The target is an ArsR family DNA-binding transcriptional regulator from Actinomycetes, or possibly one domain of it.

Target sequence: MADLQEVLRAVADPARRRVLELLRSGGASAGELSRATGLSPSALSYHLVKLKEAGLVREDKQGRFVFYHLNLTVLEDAAVWFAGFAGRGGDGHE

Starting nanobody, numbered sequentially along the chain: DVQLQASGGGSVQAGGSLRLSCVASQNISGIENLGWYRQVPGSQRERVALIDGDDINYAGSVEGRFTISRDNAKNSIYLQMNNLKPEDSAVYYCRAVADDFYWGQGTQVTVSS

This is the structural model for those sequences.
């Protein structure tokens, strides 16, 4: 079960938010993420460990490739927590 | 910034073939990672085929039937789809990886039994 403190700590880093944004469109390998973010392989690996520890991503091993996917349930739980503070002012959308 | 235009979709009977094309707005010769994904309504996009430098990777469900290729002179990526099955029906998207993931607009493939 993901810890909200760990989730908030993980998403505070801009590089990790960028990784999560890239994964919105589907899974990606570490190499694809490294190229798109400009992070070195070792820097990206560090961030992926932090994201996995927070429960925000999961690995999918397919042969010699490892693909990372969002854990949407964890993200949705954090979003519900934030929504608890936000009023739904007069715009009424959603 | 890479803009991609996918085409070649259509309707075909099971067992048939289609060739998808994706043309880039700029030179792709320096792009090491190019691929095709597909999506059915209500699901995330799934990888179909990927060029990653010298490596080519296929989803197991299409291996042996689909072939990805690139033609740098034409700034194009292709997906040859043979022995099509109804479960291959989806919107197909090409992708290039550079300083971002760049996606083409989808092209619909519909395979009828």
């Amino acid at each position: 079960m993901a810890d909200l403190q760990e989730v908030l700590r993980a998403v505070a880093d801009p590089a990790r938010r960028r990784v999560l944004e890239l994964l919105r469109s589907g899974g990606a390998s570490a190499g694809e993420l490294s190229r798109a973010t400009g992070l070195s392989p070792s820097a990206l690996s560090y961030h992926l460990v932090k994201l996995k520890e927070a429960g925000l991503v999961r690995e999918d091993k397919q042969g010699r490739f490892v693909f990372y996917h969002l854990n949407l349930t964890v993200l949705e739980d954090a979003a519900v927590w934030f929504a608890g503070f936000a009023g739904r002012g007069g715009d009424g959308h959603e | 910034d890479v803009q991609l235009q996918a085409s070649g979709g259509g309707s075909v009977q099971a067992g048939g073939s289609l060739r998808l094309s994706c043309v880039a707005s700029q030179n792709i010769s320096g792009i090491e990672n190019l691929g095709w994904y597909r999506q059915v309504p209500g699901s995330q996009r799934e990888r179909v085929a990927l060029i990653d430098g010298d490596d080519i990777n296929y989803a197991g469900s299409v291996e042996g039937r689909f072939t990805i290729s690139r033609d740098n002179a034409k700034n194009s990526i292709y997906l040859q789809m043979n022995n099509l099955k109804p479960e291959d029906s989806a919107v197909y998207y090409c992708r290039a990886v550079a300083d971002d993931f760049y996606w083409g607009q989808g092209t619909q493939v519909t395979v009828s039994s």

All structures and effects on binding were computed rather than measured, and reflect how a structure prediction model judged each interface.

## Variant 1: F101R

Phe101, in the binder's CDR3, lay against the target's Leu22, Ala28, Glu32 and Ala36. With arginine there, predicted binding was sharply reduced, and the model could not place the nanobody reliably. A charged, flexible side chain probably suited this largely nonpolar patch poorly.

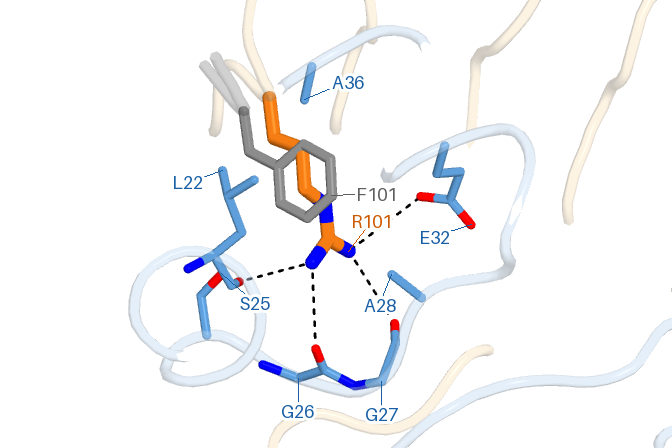
F101R, with the old side chain in gray, the new one in orange and target residues, including Leu22, Ala28, Glu32 and Ala36, in blue. These views use one predicted model apiece and draw its polar contacts as dashes; a bond that most other predictions lack is treated as absent in the text.

## Variant 2: F101Y

Tyrosine added a hydroxyl to the same ring, and this was predicted to be damaging. Tyr101 kept the target's Leu22 and Ala36 but lost Ala28 and Glu32. The binder's Glu32 also lost its salt bridge to target Arg35, and its Trp103 a hydrogen bond to target Ser25. The site apparently had little room for the hydroxyl.

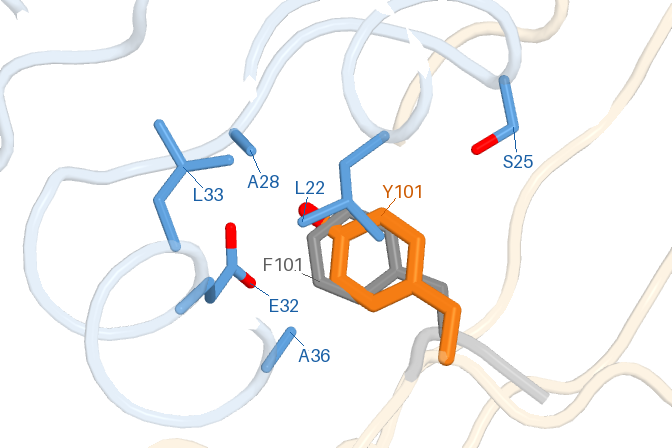
F101Y beside the target's Leu22, Ala28, Glu32 and Ala36.

## Variant 3: D55W

Asp55 in CDR2 formed a salt bridge with Arg64 in a target loop. Replacing it with tryptophan left predicted binding unchanged, and the starting design was retained. The indole rested against Arg64, so packing may have compensated for the lost charge pair.

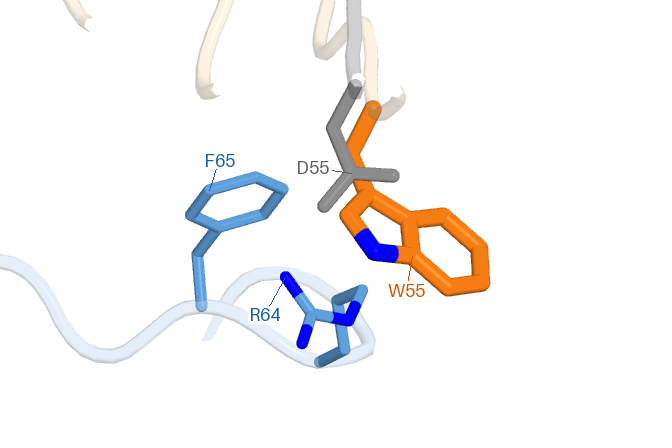
D55W with the target's Arg64 and Phe65.

## Variant 4: D52E

Asp52, also in CDR2, only grazed the target's Phe65. Lengthening it to glutamate improved predicted binding, and this variant became the best design so far. Glu52 hydrogen-bonded to target Ser29 and settled against Phe65, while the binder's Val97 gained contact with target Ala36. The extra methylene probably supplied the reach that aspartate lacked.

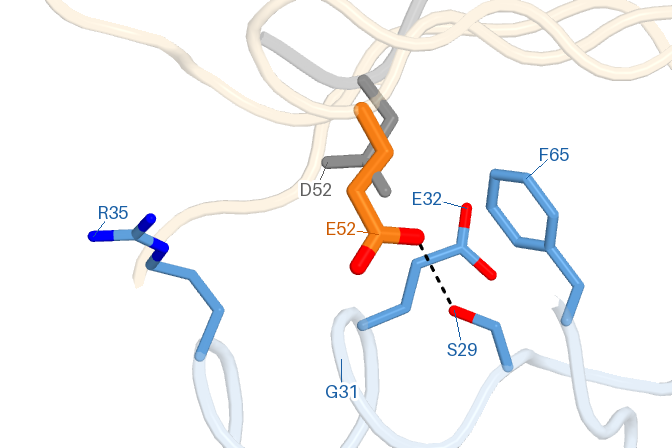
D52E near the target's Ser29 and Phe65.

## Variant 5: D99L

Asp99 in CDR3 made a backbone hydrogen bond to the target's Arg18. Leucine here, on the D52E background, was predicted to be damaging. The backbone bond survived and binder Asn33 gained a hydrogen bond to target Arg35, but Glu52 and Val97 came away from the target's Phe65 and Ala36, respectively. A hydrophobic side chain may have shifted the loop.

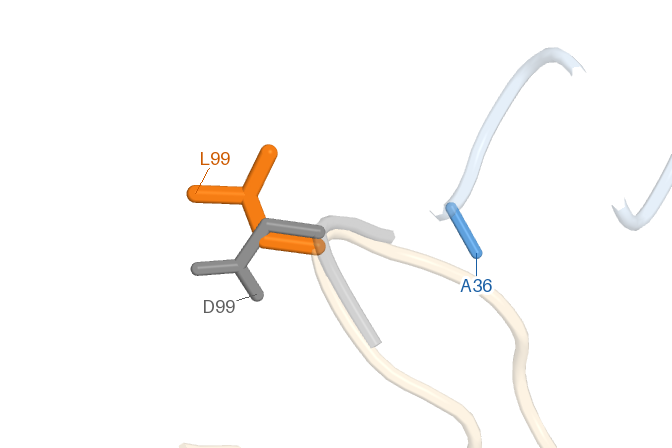
D99L with the target's Ala36.

## Variant 6: A98L

The neighboring binder residue, Ala98, just brushed the target's Arg35 and Ala36. Leucine was predicted to be tolerated, but was not carried forward. It touched the same residues just as lightly, suggesting that the added bulk found nothing to fill.

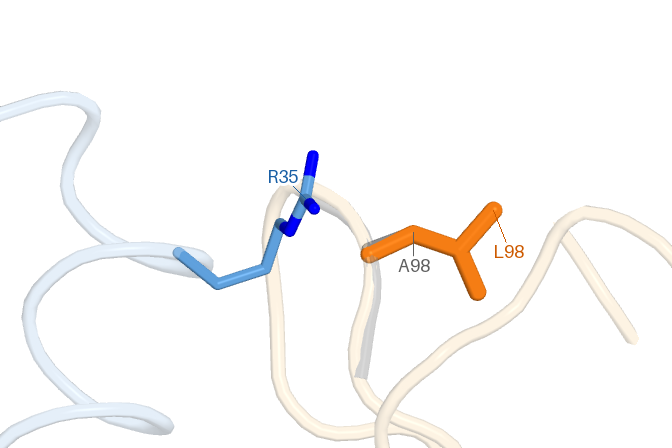
A98L near the target's Arg35.

## Variant 7: F101I

Isoleucine replaced the binder's Phe101 ring, which covered target Leu22, Ala28, Glu32 and Ala36. Predicted binding was reduced. Ile101 reached only Leu22, so hydrophobicity alone seemed insufficient without the breadth of the ring.

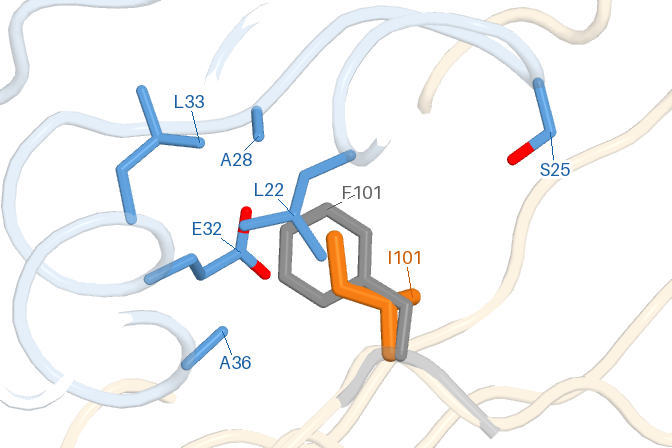
F101I among the target's Leu22, Ala28, Glu32 and Ala36.

## Variant 8: F101L

Leucine, which branches farther from the backbone, took the place of Phe101 on the same patch. The replacement was predicted to be damaging. Again only target Leu22 remained in contact, which pointed to the missing ring rather than the position of the branch.

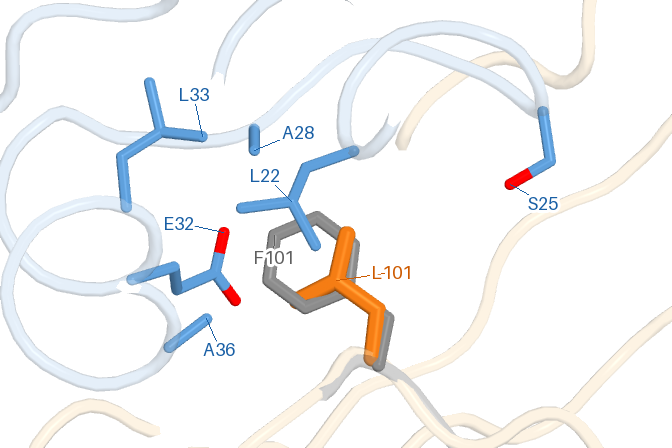
F101L with the target's Leu22, Ala28, Glu32 and Ala36.

## Variant 9: N57D

In the best design so far, Asn57 of CDR2 rested on Phe65 and Phe67 in a target strand. Aspartate reduced predicted binding. Asp57 kept Phe65 but lost Phe67, and the binder's Glu52 no longer hydrogen-bonded to target Ser29. A carboxylate probably sat less comfortably on these rings than the neutral amide.

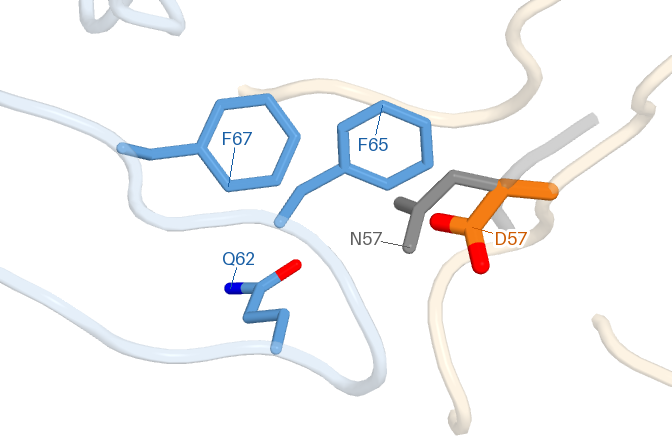
N57D beside the target's Gln62, Phe65 and Phe67.

## Variant 10: N33Q

Asn33 in CDR1 lay against the target's Glu32. With the longer amide of glutamine, predicted binding was unchanged, and the replacement was not kept. Gln33 touched the same residue. Binder Gln44 gained a hydrogen bond to the backbone of target Arg24, while Tyr37 lost one to that of target Gly27, and Val97 left target Ala36. These shifts may have offset each other.

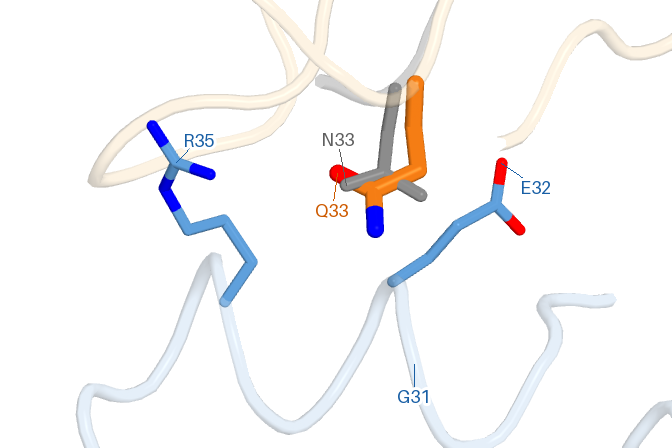
N33Q with the target's Gly31, Glu32 and Arg35.

## Variant 11: V97A

Val97 in CDR3 contacted Glu32, Arg35 and Ala36 on a target helix. Trimming it to alanine was predicted to be tolerated, though valine stayed in the best design so far. Ala97 retained only Glu32, and binder Tyr37 lost its bond to target Gly27. A new hydrogen bond between the backbones of binder Ala98 and target Ala36 may have made up the difference.

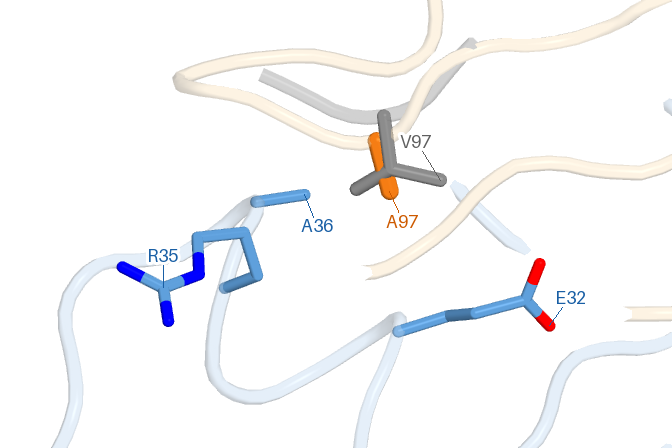
V97A beside the target's Glu32, Arg35 and Ala36.

## Variant 12: N33E

The binder's Asn33, still against target Glu32, was next changed to glutamate. This was predicted to be advantageous, and the design carrying both D52E and N33E became the best so far. Glu33 kept the old contact and added packing and a salt bridge with target Arg35, while framework Gln44 met target Leu72. Since the similarly sized glutamine had brought no predicted gain, the charge was the likely cause.

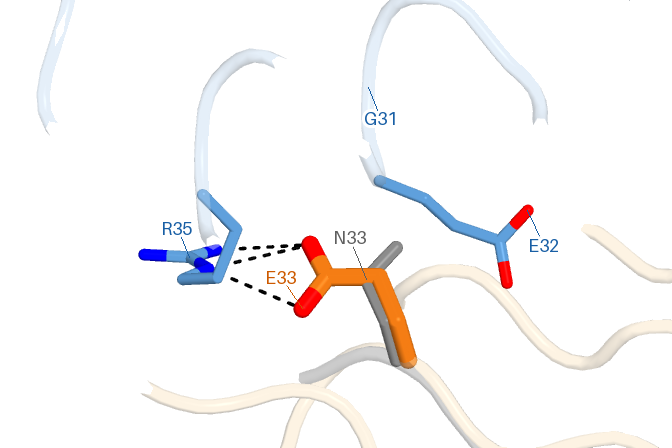
N33E near the target's Gly31, Glu32 and Arg35.

## Variant 13: F101I with Glu33 present

On the new background, Phe101 still covered the target's Leu22, Ala28, Glu32 and Ala36, and isoleucine was tried again. Predicted binding was greatly reduced, with no dependable binding mode. The added salt bridge evidently could not substitute for the ring, though the contacts did not explain why the drop was steeper this time.

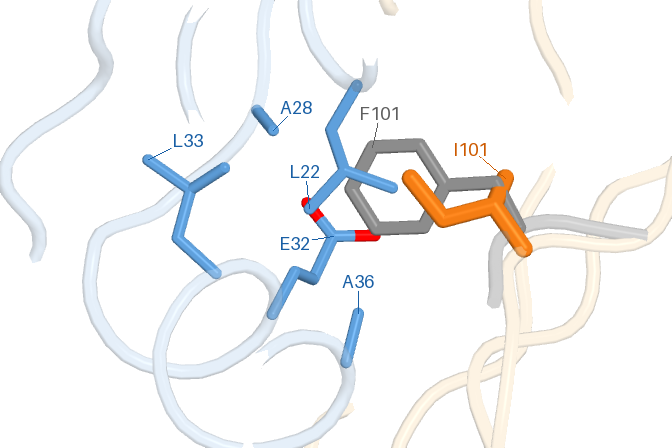
F101I laid onto the earlier design's pose, with the target's Leu22, Ala28, Glu32 and Ala36.

## Variant 14: F101A

Alanine removed the Phe101 ring from that patch, leaving only a methyl group. The replacement was predicted to be severely damaging, and the arrangement of the complex became uncertain. Presumably a methyl was far too small to bridge the target's Leu22 and Ala36.

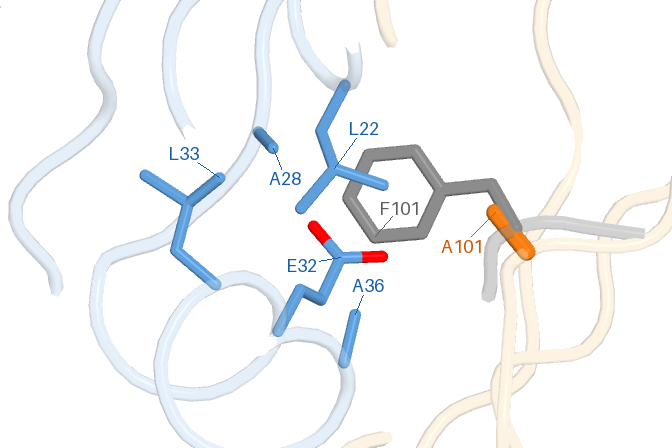
F101A superposed on the earlier design's pose, beside the target's Leu22, Ala28, Glu32 and Ala36.

## Variant 15: D99I

Asp99, whose backbone still bonded to target Arg18, was replaced with isoleucine. Predicted binding was drastically reduced, and no trustworthy docking emerged. Together with the leucine variant, this suggested that the CDR3 loop needed a small polar or acidic residue here. Isoleucine's β-branch may have added strain, although the two were tested on different backgrounds.

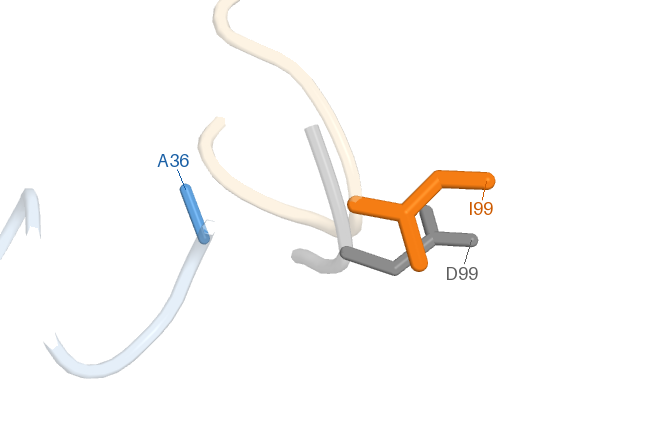
D99I with the target's Ala36.

## Variant 16: N57S

Serine shortened the binder's Asn57, which lay on target Phe65 and Phe67. Predicted binding was reduced. Ser57 touched only Phe65, and the binder's Leu50 and Glu52 both lost contact with that ring. As aspartate had also lost Phe67, the position seemed to need both the length and the neutrality of asparagine.

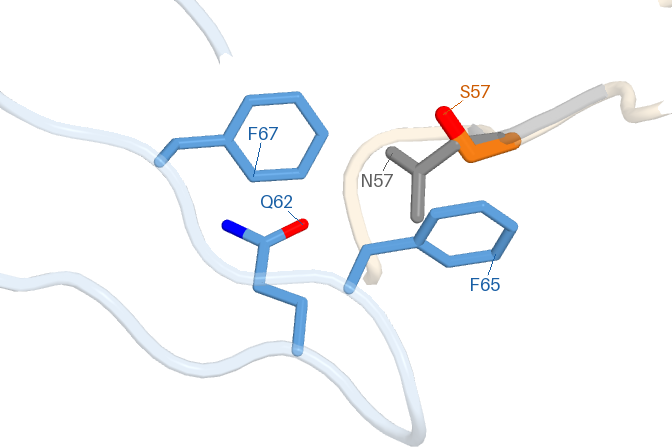
N57S near the target's Gln62, Phe65 and Phe67.

## The final design and what the target wants

The best design overall was variant 12, carrying N33E and D52E. Its interface was modelled with confidence, and its predicted binding was greatly improved over the start.

Final sequence: DVQLQASGGGSVQAGGSLRLSCVASQNISGIEELGWYRQVPGSQRERVALIEGDDINYAGSVEGRFTISRDNAKNSIYLQMNNLKPEDSAVYYCRAVADDFYWGQGTQVTVSS

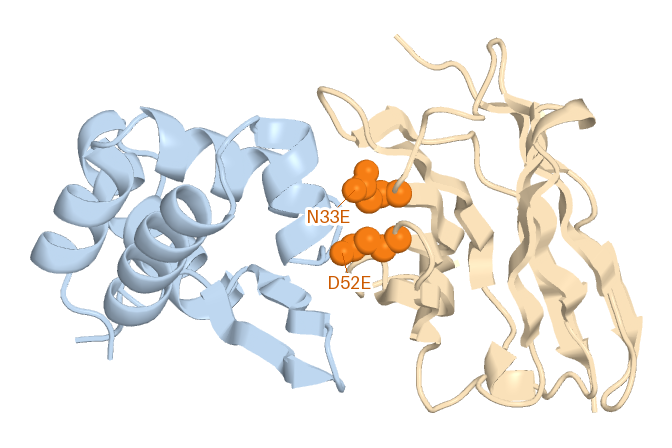
The whole final complex, with the target in pale blue, the binder in pale orange and the side chains changed by N33E and D52E as orange spheres.

The predictions favored phenylalanine at binder position 101, spanning the target's Leu22, Ala28, Glu32 and Ala36. Around it, they favored glutamate at binder position 33 to pair with target Arg35, glutamate at 52 to reach target Ser29 and Phe65, asparagine at 57 against target Phe65 and Phe67, and aspartate at 99.

The binder's Arg95 and Asp100 formed salt bridges with target Glu32 and Arg18, respectively. Its Tyr37 and Trp103 hydrogen-bonded to target Glu32 and Ser25, and its Arg47 and Leu50 lay on target Phe67. None of these was varied, so their importance remained untested. Binder positions 55, 97 and 98 each accepted the replacement tried, without predicted gain.

The predictions argued against aliphatic, charged or hydroxyl-bearing replacements for Phe101, branched hydrophobic residues at 99, and shorter or acidic side chains at 57.